The target is a thioesterase from Chloroflexota, or possibly one domain of it.

Target sequence: MTQMLELNQITQLPRFHRINIPQEYLDVMGHMNIRHYMGIFDDAAWDFFASFGMTQAYYDDTSGGAFALEQHICYLAEVHVGETVAIYTRVIGRSAKRIHFIHFMINETTGKLAATLEVLGSHVNREIRRTSPFPPGIAAQIDQILAEQDQLGWDAPICGVLKP

Starting nanobody, numbered sequentially along the chain: EVQLQASGGGLVQAGGSLRLSCAASRSDHALVIMGWYRQAPGKQRELVASINIYGIAEYPDSVKGRFAISRDNAENTVYLQMNSLKPEDTAVYYCNTQRFRNGEFWGQGTQVTVSS

Backbone model:
Amino acid sequence: MTQMLELNQITQLPRFHRINIPQEYLDVMGHMNIRHYMGIFDDAAWDFFASFGMTQAYYDDTSGGAFALEQHICYLAEVHVGETVAIYTRVIGRSAKRIHFIHFMINETTGKLAATLEVLGSHVNREIRRTSPFPPGIAAQIDQILAEQDQLGWDAPICGVLKP
Amino acid sequence: EVQLQASGGGLVQAGGSLRLSCAASRSDHALVIMGWYRQAPGKQRELVASINIYGIAEYPDSVKGRFAISRDNAENTVYLQMNSLKPEDTAVYYCNTQRFRNGEFWGQGTQVTVSS
Repeated sequence: MTQMLELNQITQLPRFHRINIPQEYLDVMGHMNIRHYMGIFDDAAWDFFASFGMTQAYYDDTSGGAFALEQHICYLAEVHVGETVAIYTRVIGRSAKRIHFIHFMINETTGKLAATLEVLGSHVNREIRRTSPFPPGIAAQIDQILAEQDQLGWDAPICGVLKP
Repeated sequence: EVQLQASGGGLVQAGGSLRLSCAASRSDHALVIMGWYRQAPGKQRELVASINIYGIAEYPDSVKGRFAISRDNAENTVYLQMNSLKPEDTAVYYCNTQRFRNGEFWGQGTQVTVSS
């Protein structure tokens, strides 16, 4: 992690998930087990994809879907049972078949950025089990989100290796 | 569980305007898509406007150019500005919200009556 972001920059983004950390997430080290970070991010991702058209109806009515190709996760601060975290998401870019985005986990209880998850994902055709282009309507929505988020005035802290 | 409270309906003369509001209770999950639907007597409920969390709106041709949907994510509230109202816009207007899982949630509706 090479840049400090302020929380008020991150909270300009849409919030896709919020959870109070339950007791069962505790590990032997006395904080949230790393496996649960990914679960929380995954919960946010479903609503993130729905926000530009990949809703439950999309999955039910078409053969379209998505899966992750590559991810880069940073653990920046511990999270403890009883603390509340929220996930904010920024779109970074896309190609015909792929979307590049980053999730931010904000610990609302401590006021810290707890983790980030940078994702390279791909649209898929579930019937033939192959990657496929985003439908034009979905692609247009992603492009509009990109244009709006490019106006935020700060750079996403990407690793530099994930390419759409 | 999301609870939705719609308001702003009423009686208005043709050519007039109304603004509907719908406040959603706090939710730990995103209100991914919020929308307004309407149902006139003897007709099926129909979409009037939808808006996603980014503010991207969609409208059917019957209201395009006359109605404008907006949302305030900080207040969990969606609005419908209805201009150039016609008697055929008379209906009960319902707000809803959708997320990926656990379906939709609906408000109780508010009556809009447009007199000629």

All the structures and changes in binding described here are a model's predictions, and none has been observed in an experiment.

What happens when the first round makes the mutation I56V in the nanobody's CDR2? The variant is predicted to bind worse than the starting design. Ile56 rests against the target's Gln141 and Gln144, both in a helix. Valine keeps the branched shape but is a carbon shorter, and it only grazes Gln144. The binder's Ala30 picks up contact with the target's Asp47, apparently too little to make up for the lost reach. The starting design remains the running best.

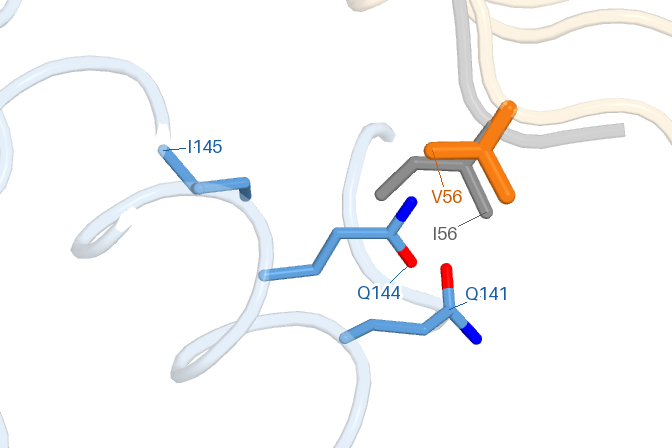
I56V beside the target's Gln141, Gln144 and Ile145, with the old side chain in gray, the new one in orange and target residues in blue. These views use one predicted model apiece and draw its polar contacts as dashes; the discussion ignores those that don't recur across predictions.

How does the nanobody take I33V in CDR1 together with F100L in CDR3? It is predicted to bind far worse. Ile33 lightly brushes the target's Ala50 and Thr55, and valine loses even that. Phe100 lies against the target's Trp46, Ala50, Thr55, Gln56 and Tyr59, while its backbone hydrogen-bonds to Asp47. Leucine keeps only the Trp46 contact, and the binder's neighboring Arg99 loses its salt bridge to Asp47. The loop seems to lose much of its hold, though either mutation could contribute. Both are dropped.

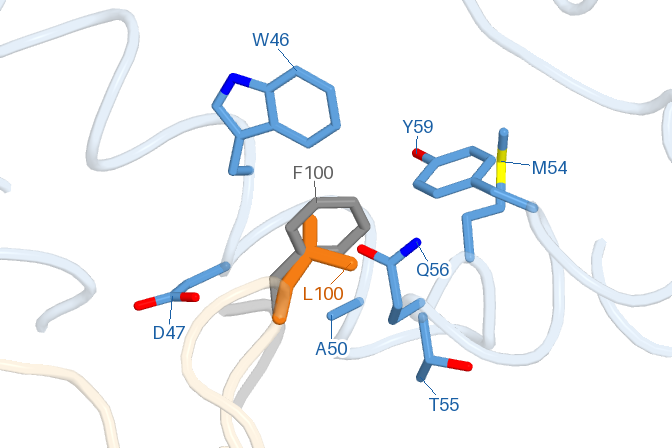
F100L among the target's Trp46, Asp47, Ala50, Thr55, Gln56 and Tyr59.

What if the ring is removed altogether, with F100G? This design is predicted to bind better and becomes the running best. Gly100 gives up the ring's contacts, but keeps the backbone hydrogen bond to the target's Asp47 and adds one to the backbone of Gln56. The binder's Arg99 and Asn102 also bond to Gln56 through their backbones, and its Arg101 forms a salt bridge with the target's Asp43. In CDR1, Ser27 loses a hydrogen bond to the target's Arg15. Glycine is small and can adopt backbone angles that other residues cannot, which probably lets CDR3 settle close enough to pair with the target's main chain.

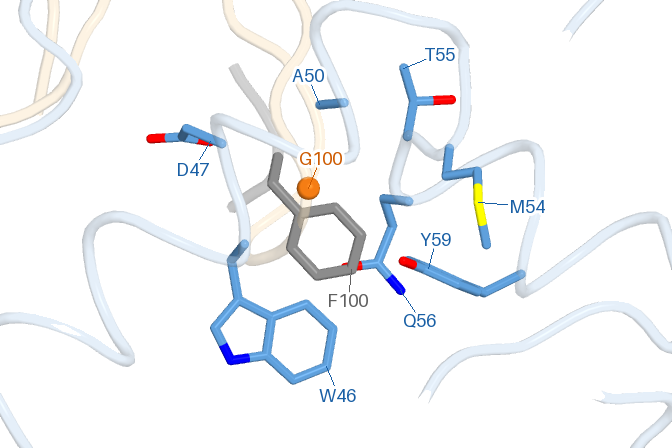
F100G with the target's Trp46, Asp47, Ala50, Thr55, Gln56 and Tyr59.

How does CDR1 respond to two aromatics, D28Y and V32F? The pair is predicted to bind far worse, and the model cannot place the nanobody reliably. In the running best, Asp28 lies against the target's Arg18 and pairs with its backbone, while Val32 sits on the helix surface formed by the target's Asp47, Ala50 and Ser51. A phenyl ring may be too big for that spot, but there are no trustworthy new contacts to check, and Tyr28 could also be responsible. Neither is kept.

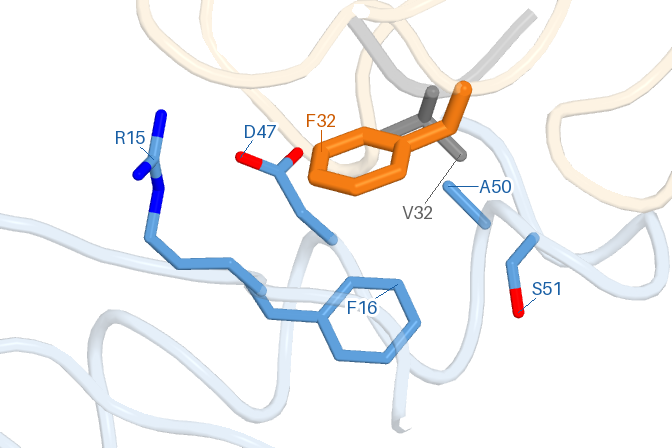
V32F near the target's Arg15, Phe16, Asp47, Ala50 and Ser51.

What about two prolines in the same loop, A30P and V32P? The result is predicted to bind better, and both go into the running best. Position 30 trades alanine's contact with the target's Phe16 for proline's with Arg15, and Pro32 covers Asp47, Ala50 and Ser51 as valine did. Elsewhere, the binder's Glu58 gains a hydrogen bond to the target's Gln141, Gln98 meets Thr55, and Tyr54 gains contact with Phe16. In exchange, Asp28 loosens its hold on the target's Arg18 and Tyr54 loses a hydrogen bond to Ser51. Proline restricts the backbone, so the pair may hold CDR1 in a suitable shape, though neither can be credited alone.

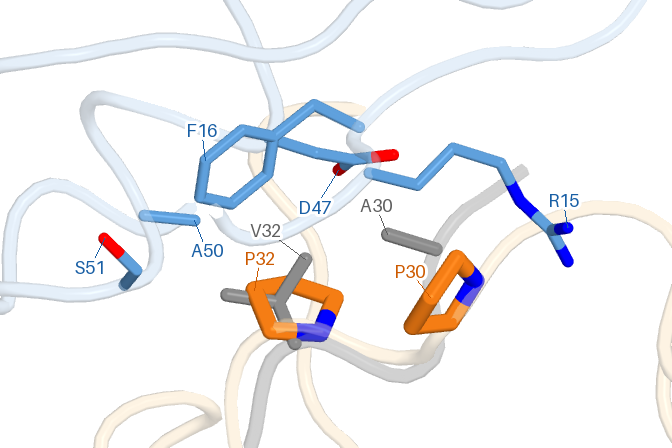
A30P and V32P with the target's Arg15, Phe16, Asp47, Ala50 and Ser51.

Where does a round of N52H, Y54F and G100D lead? The variant is predicted to bind far worse, with no dependable bound structure. In the running best, Asn52 hydrogen-bonds to the target's Gln141 and the backbone of Ser51, and Tyr54 nestles among Pro14, Phe16, Ser51 and Ile145. Histidine changes the geometry of those bonds, phenylalanine removes a hydroxyl, and aspartate replaces the flexible Gly100 with a negative charge near the target's Asp47. Any of these could hurt, and all are discarded.

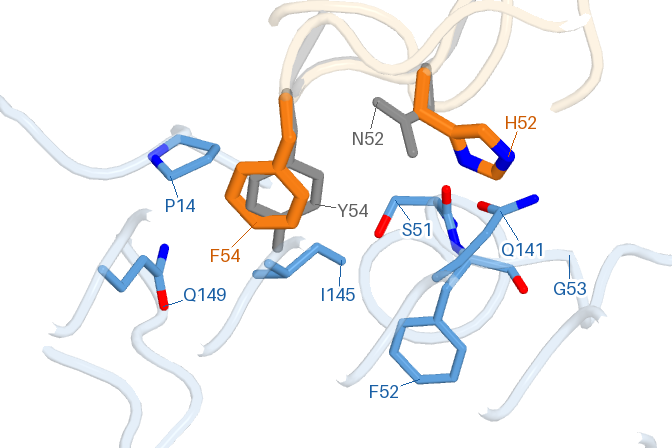
N52H and Y54F, laid onto the earlier design's pose, near the target's Pro14, Ser51, Gln141 and Ile145.

Does the charge at position 28 matter, as tested by D28N? The design is predicted to bind about the same. By now Asp28 only skims the target's Arg15 and Arg18. Asparagine, similar in size but neutral, lies against Arg18 and hydrogen-bonds to its backbone. That closer contact may offset a weaker attraction to the arginines. The running best keeps aspartate.

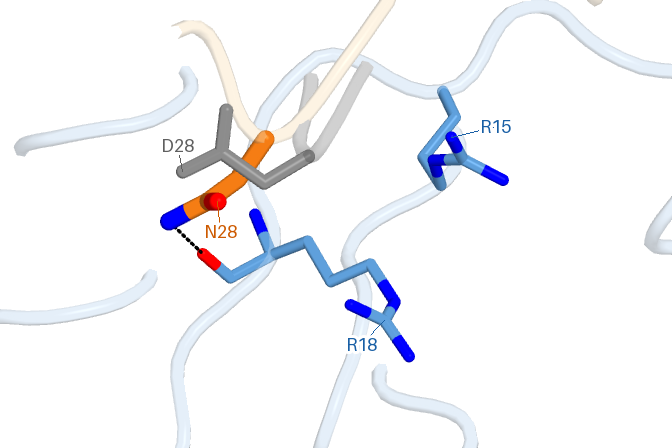
D28N beside the target's Arg15 and Arg18.

What does R99G do in CDR3? Predicted binding is essentially unchanged. Arg99 leans on the target's Asp47 and forms a salt bridge with it, whereas glycine retains only the backbone hydrogen bond to Gln56. The binder's Arg101 gains a salt bridge to the target's Asp42, and Gln98 loses touch with Thr55. The Arg99 side chain appears dispensable, perhaps because the backbone bond survives and another arginine serves the acidic patch. The mutation is not adopted in this round.

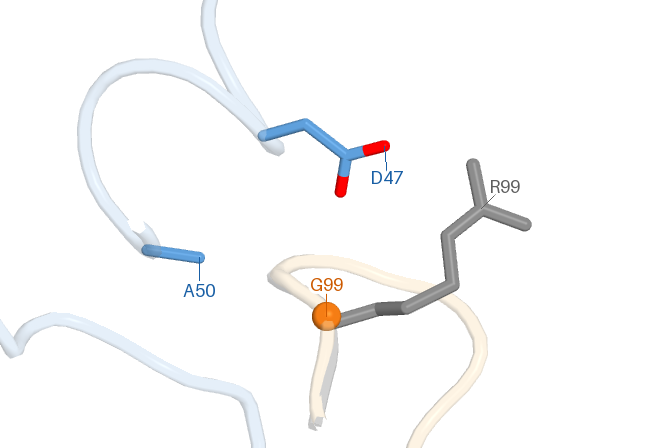
R99G near the target's Asp47 and Ala50.

How does an arginine fare in CDR2, with I53R? It is predicted to bind far worse, and the model finds no convincing placement. Ile53 sits against the target's Pro14 and Phe16, a nonpolar surface well suited to a branched hydrocarbon. Arginine probably fits poorly there, and would bring a positive charge close to the target's Arg15. Because this mutation comes alone, the loss can be assigned to it. Isoleucine stays.

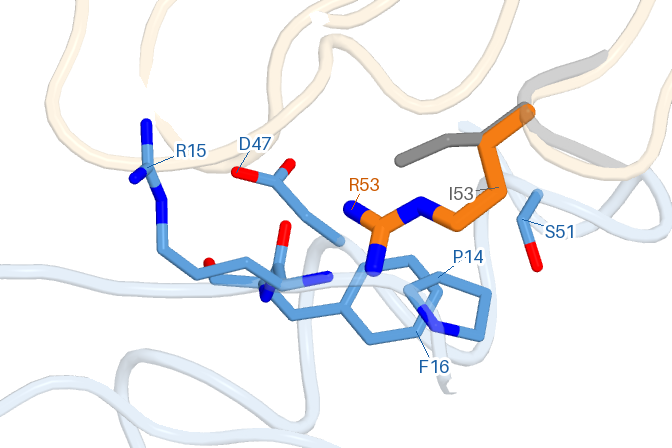
I53R, laid onto the earlier design's pose, with the target's Pro14, Arg15 and Phe16.

What comes of combining D28N and R99G? Once again, the design is predicted to bind about as well as the running best. Asn28 lies along the target's Arg18, this time with its own backbone bonded to Arg15. Gly99 gives up the salt bridge to the target's Asp47 but keeps its bond to Gln56, and Arg101 again reaches Asp42. The mutations look as neutral together as apart, and the running best stands.

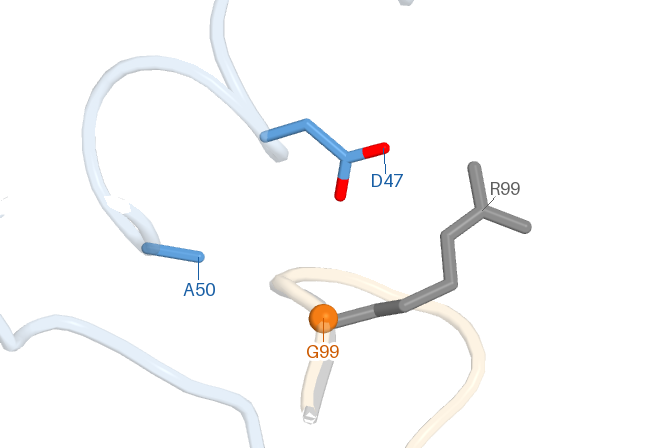
R99G, from the round that pairs it with D28N, near the target's Asp47 and Ala50.

What follows from P30Y in CDR1? Predicted binding stays about level. Tyrosine rests against the target's Arg15 just as proline does, and the larger ring finds no additional partner. This suggests that position 30 has room to spare and that its proline is not essential, at least with Pro32 present. Pro30 is retained.

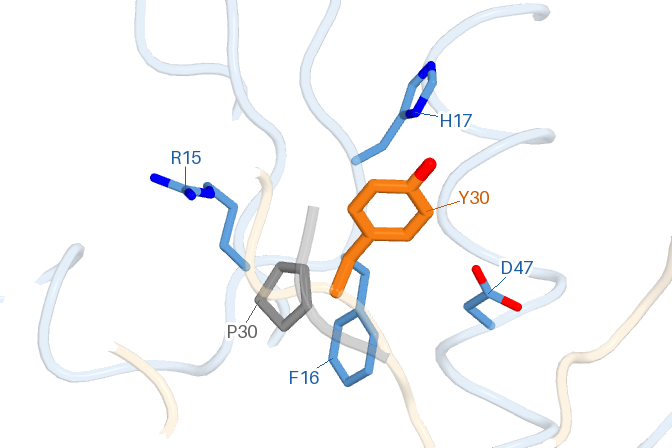
P30Y with the target's Arg15, Phe16, His17 and Asp47.

How do H29A, L31W and R99G work as a set? The variant is predicted to bind better, and all three enter the running best. His29 touches the target's His17, while the smaller alanine sits against Phe16. Neither leucine nor tryptophan at position 31 makes lasting contact with the target, and Gly99 keeps its backbone bond to Gln56. The binder's Asp28 regains its contact and backbone pairing with the target's Arg18, and Arg26 forms a salt bridge with Asp47, the partner Arg99 has released. Since R99G was neutral alone, the gain probably involves a reshaped CDR1, but the contacts do not reveal what Trp31 contributes, if anything.

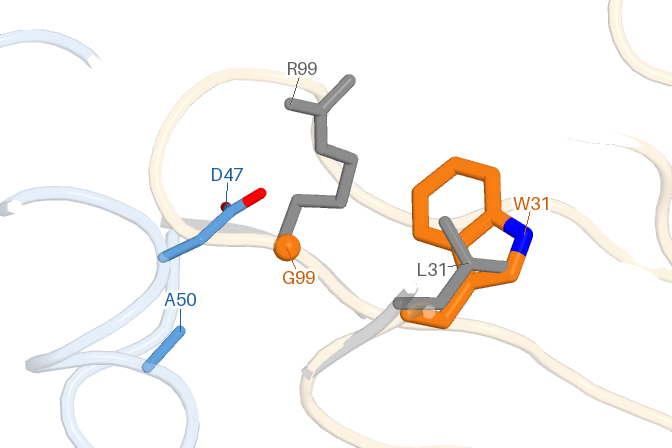
R99G and L31W, shown with the target's Asp47 and Ala50.

What happens when the CDR3 glycines are replaced, through G99D and G100I? This version is predicted to bind worse. Asp99 puts a negative charge close to the target's Asp47. Ile100 contacts Trp46, Thr55, Gln56 and Tyr59, much as the original phenylalanine did, but the backbone hydrogen bonds from both positions disappear. The binder's Arg101 leaves the target's Asp43 and Trp46 for Asp47 and His17. Charge repulsion and lost backbone pairing are both plausible causes, and the glycines stay.

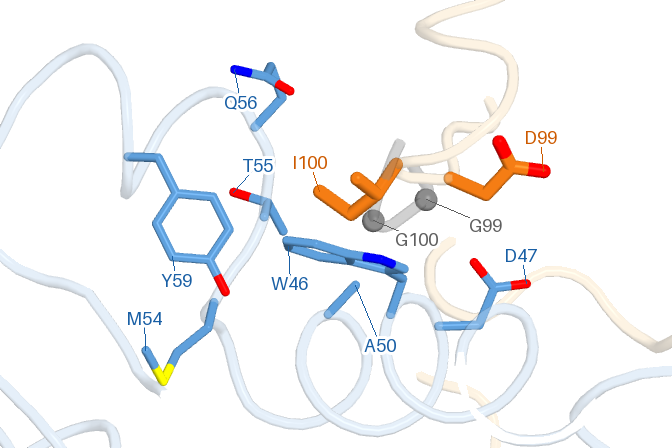
G99D and G100I among the target's Trp46, Asp47, Ala50, Thr55, Gln56 and Tyr59.

What is the effect of I33P, at the end of CDR1? The design is predicted to bind far worse, and its position on the target becomes uncertain. Ile33 has only glancing contact with the target's Ala50, Ser51, Gly53 and Thr55, which hardly explains so large a loss. Proline lacks a backbone NH and may disturb the strand leading out of the loop, so the cause could lie within the nanobody. Ile33 is kept.

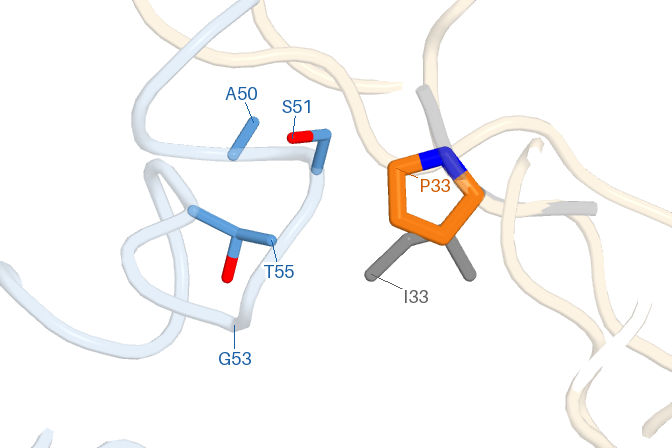
I33P beside the target's Ala50, Ser51, Gly53 and Thr55.

And what of P30W, Y54V and R101W, one in each CDR? Together they are predicted to bind far worse. Trp30 reaches the target's Leu13 and Pro14 and pairs with the backbone of Arg15. Val54 keeps Ile145 and meets Glu148, but abandons tyrosine's contacts with Pro14, Phe16 and Ser51. Trp101 still touches the target's Trp46 but cannot form arginine's salt bridge with Asp43. The binder's Asn52 also swaps its bond to the target's Ser51 backbone for one to Gln144. Since position 30 tolerated tyrosine, the other two mutations are likelier culprits, though none is tested alone. All three are set aside.

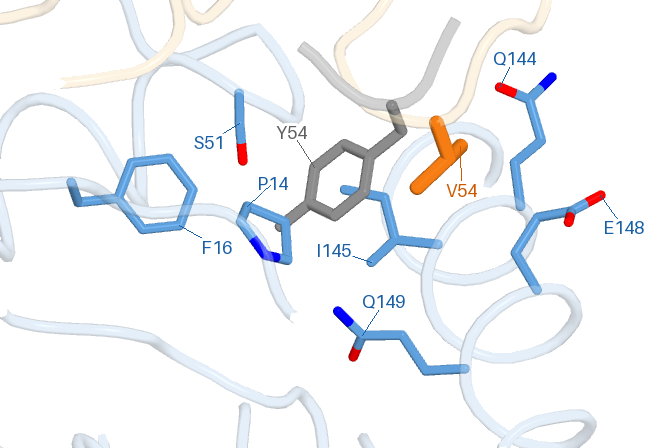
Y54V with the target's Pro14, Phe16, Ser51, Ile145 and Glu148.

The best design overall carries H29A, A30P, L31W, V32P, R99G and F100G. It is predicted to bind far better than the start, and the model is confident about its interface.

Final sequence: EVQLQASGGGLVQAGGSLRLSCAASRSDAPWPIMGWYRQAPGKQRELVASINIYGIAEYPDSVKGRFAISRDNAENTVYLQMNSLKPEDTAVYYCNTQGGRNGEFWGQGTQVTVSS

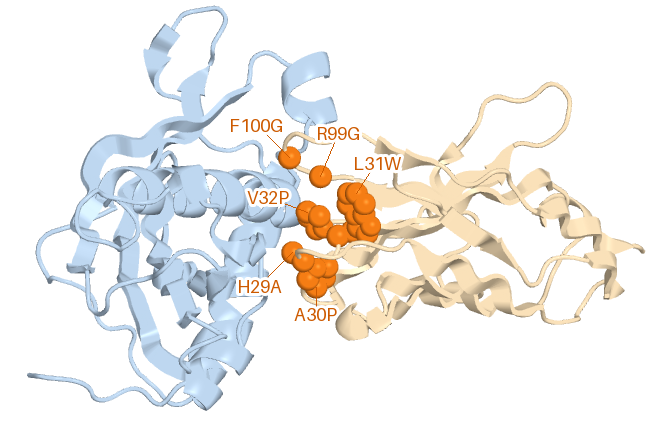
The final complex, with the target in pale blue, the nanobody in pale orange and side chains that differ from the start as orange spheres.

For this target, the predictions favor a CDR3 that bonds through its backbone. Glycine at binder position 100 lets the loop reach the target's Asp47 and Gln56, position 99 can be glycine or arginine, and Arg101 pairs with Asp43 while resting on Trp46. In CDR2, they favor nonpolar Ile53 and aromatic Tyr54 over the target's Pro14 and Phe16, Asn52 bonded to the Ser51 backbone, Ile56 reaching Gln144, and Glu58 bonded to Gln141. In CDR1, they favor a small Ala29 against the target's Phe16, a compact Pro32 on the helix at Ala50, and Arg26 paired with Asp47. Position 28 accepts aspartate or asparagine, and position 30 proline or tyrosine.

The clearest things to avoid are arginine at binder position 53, proline at 33 and a shortened side chain at 56. On weaker evidence from combined mutations, the predictions also disfavor a large ring at 32, a small residue at 54, and acidic side chains at 99 or 100 facing the target's Asp47.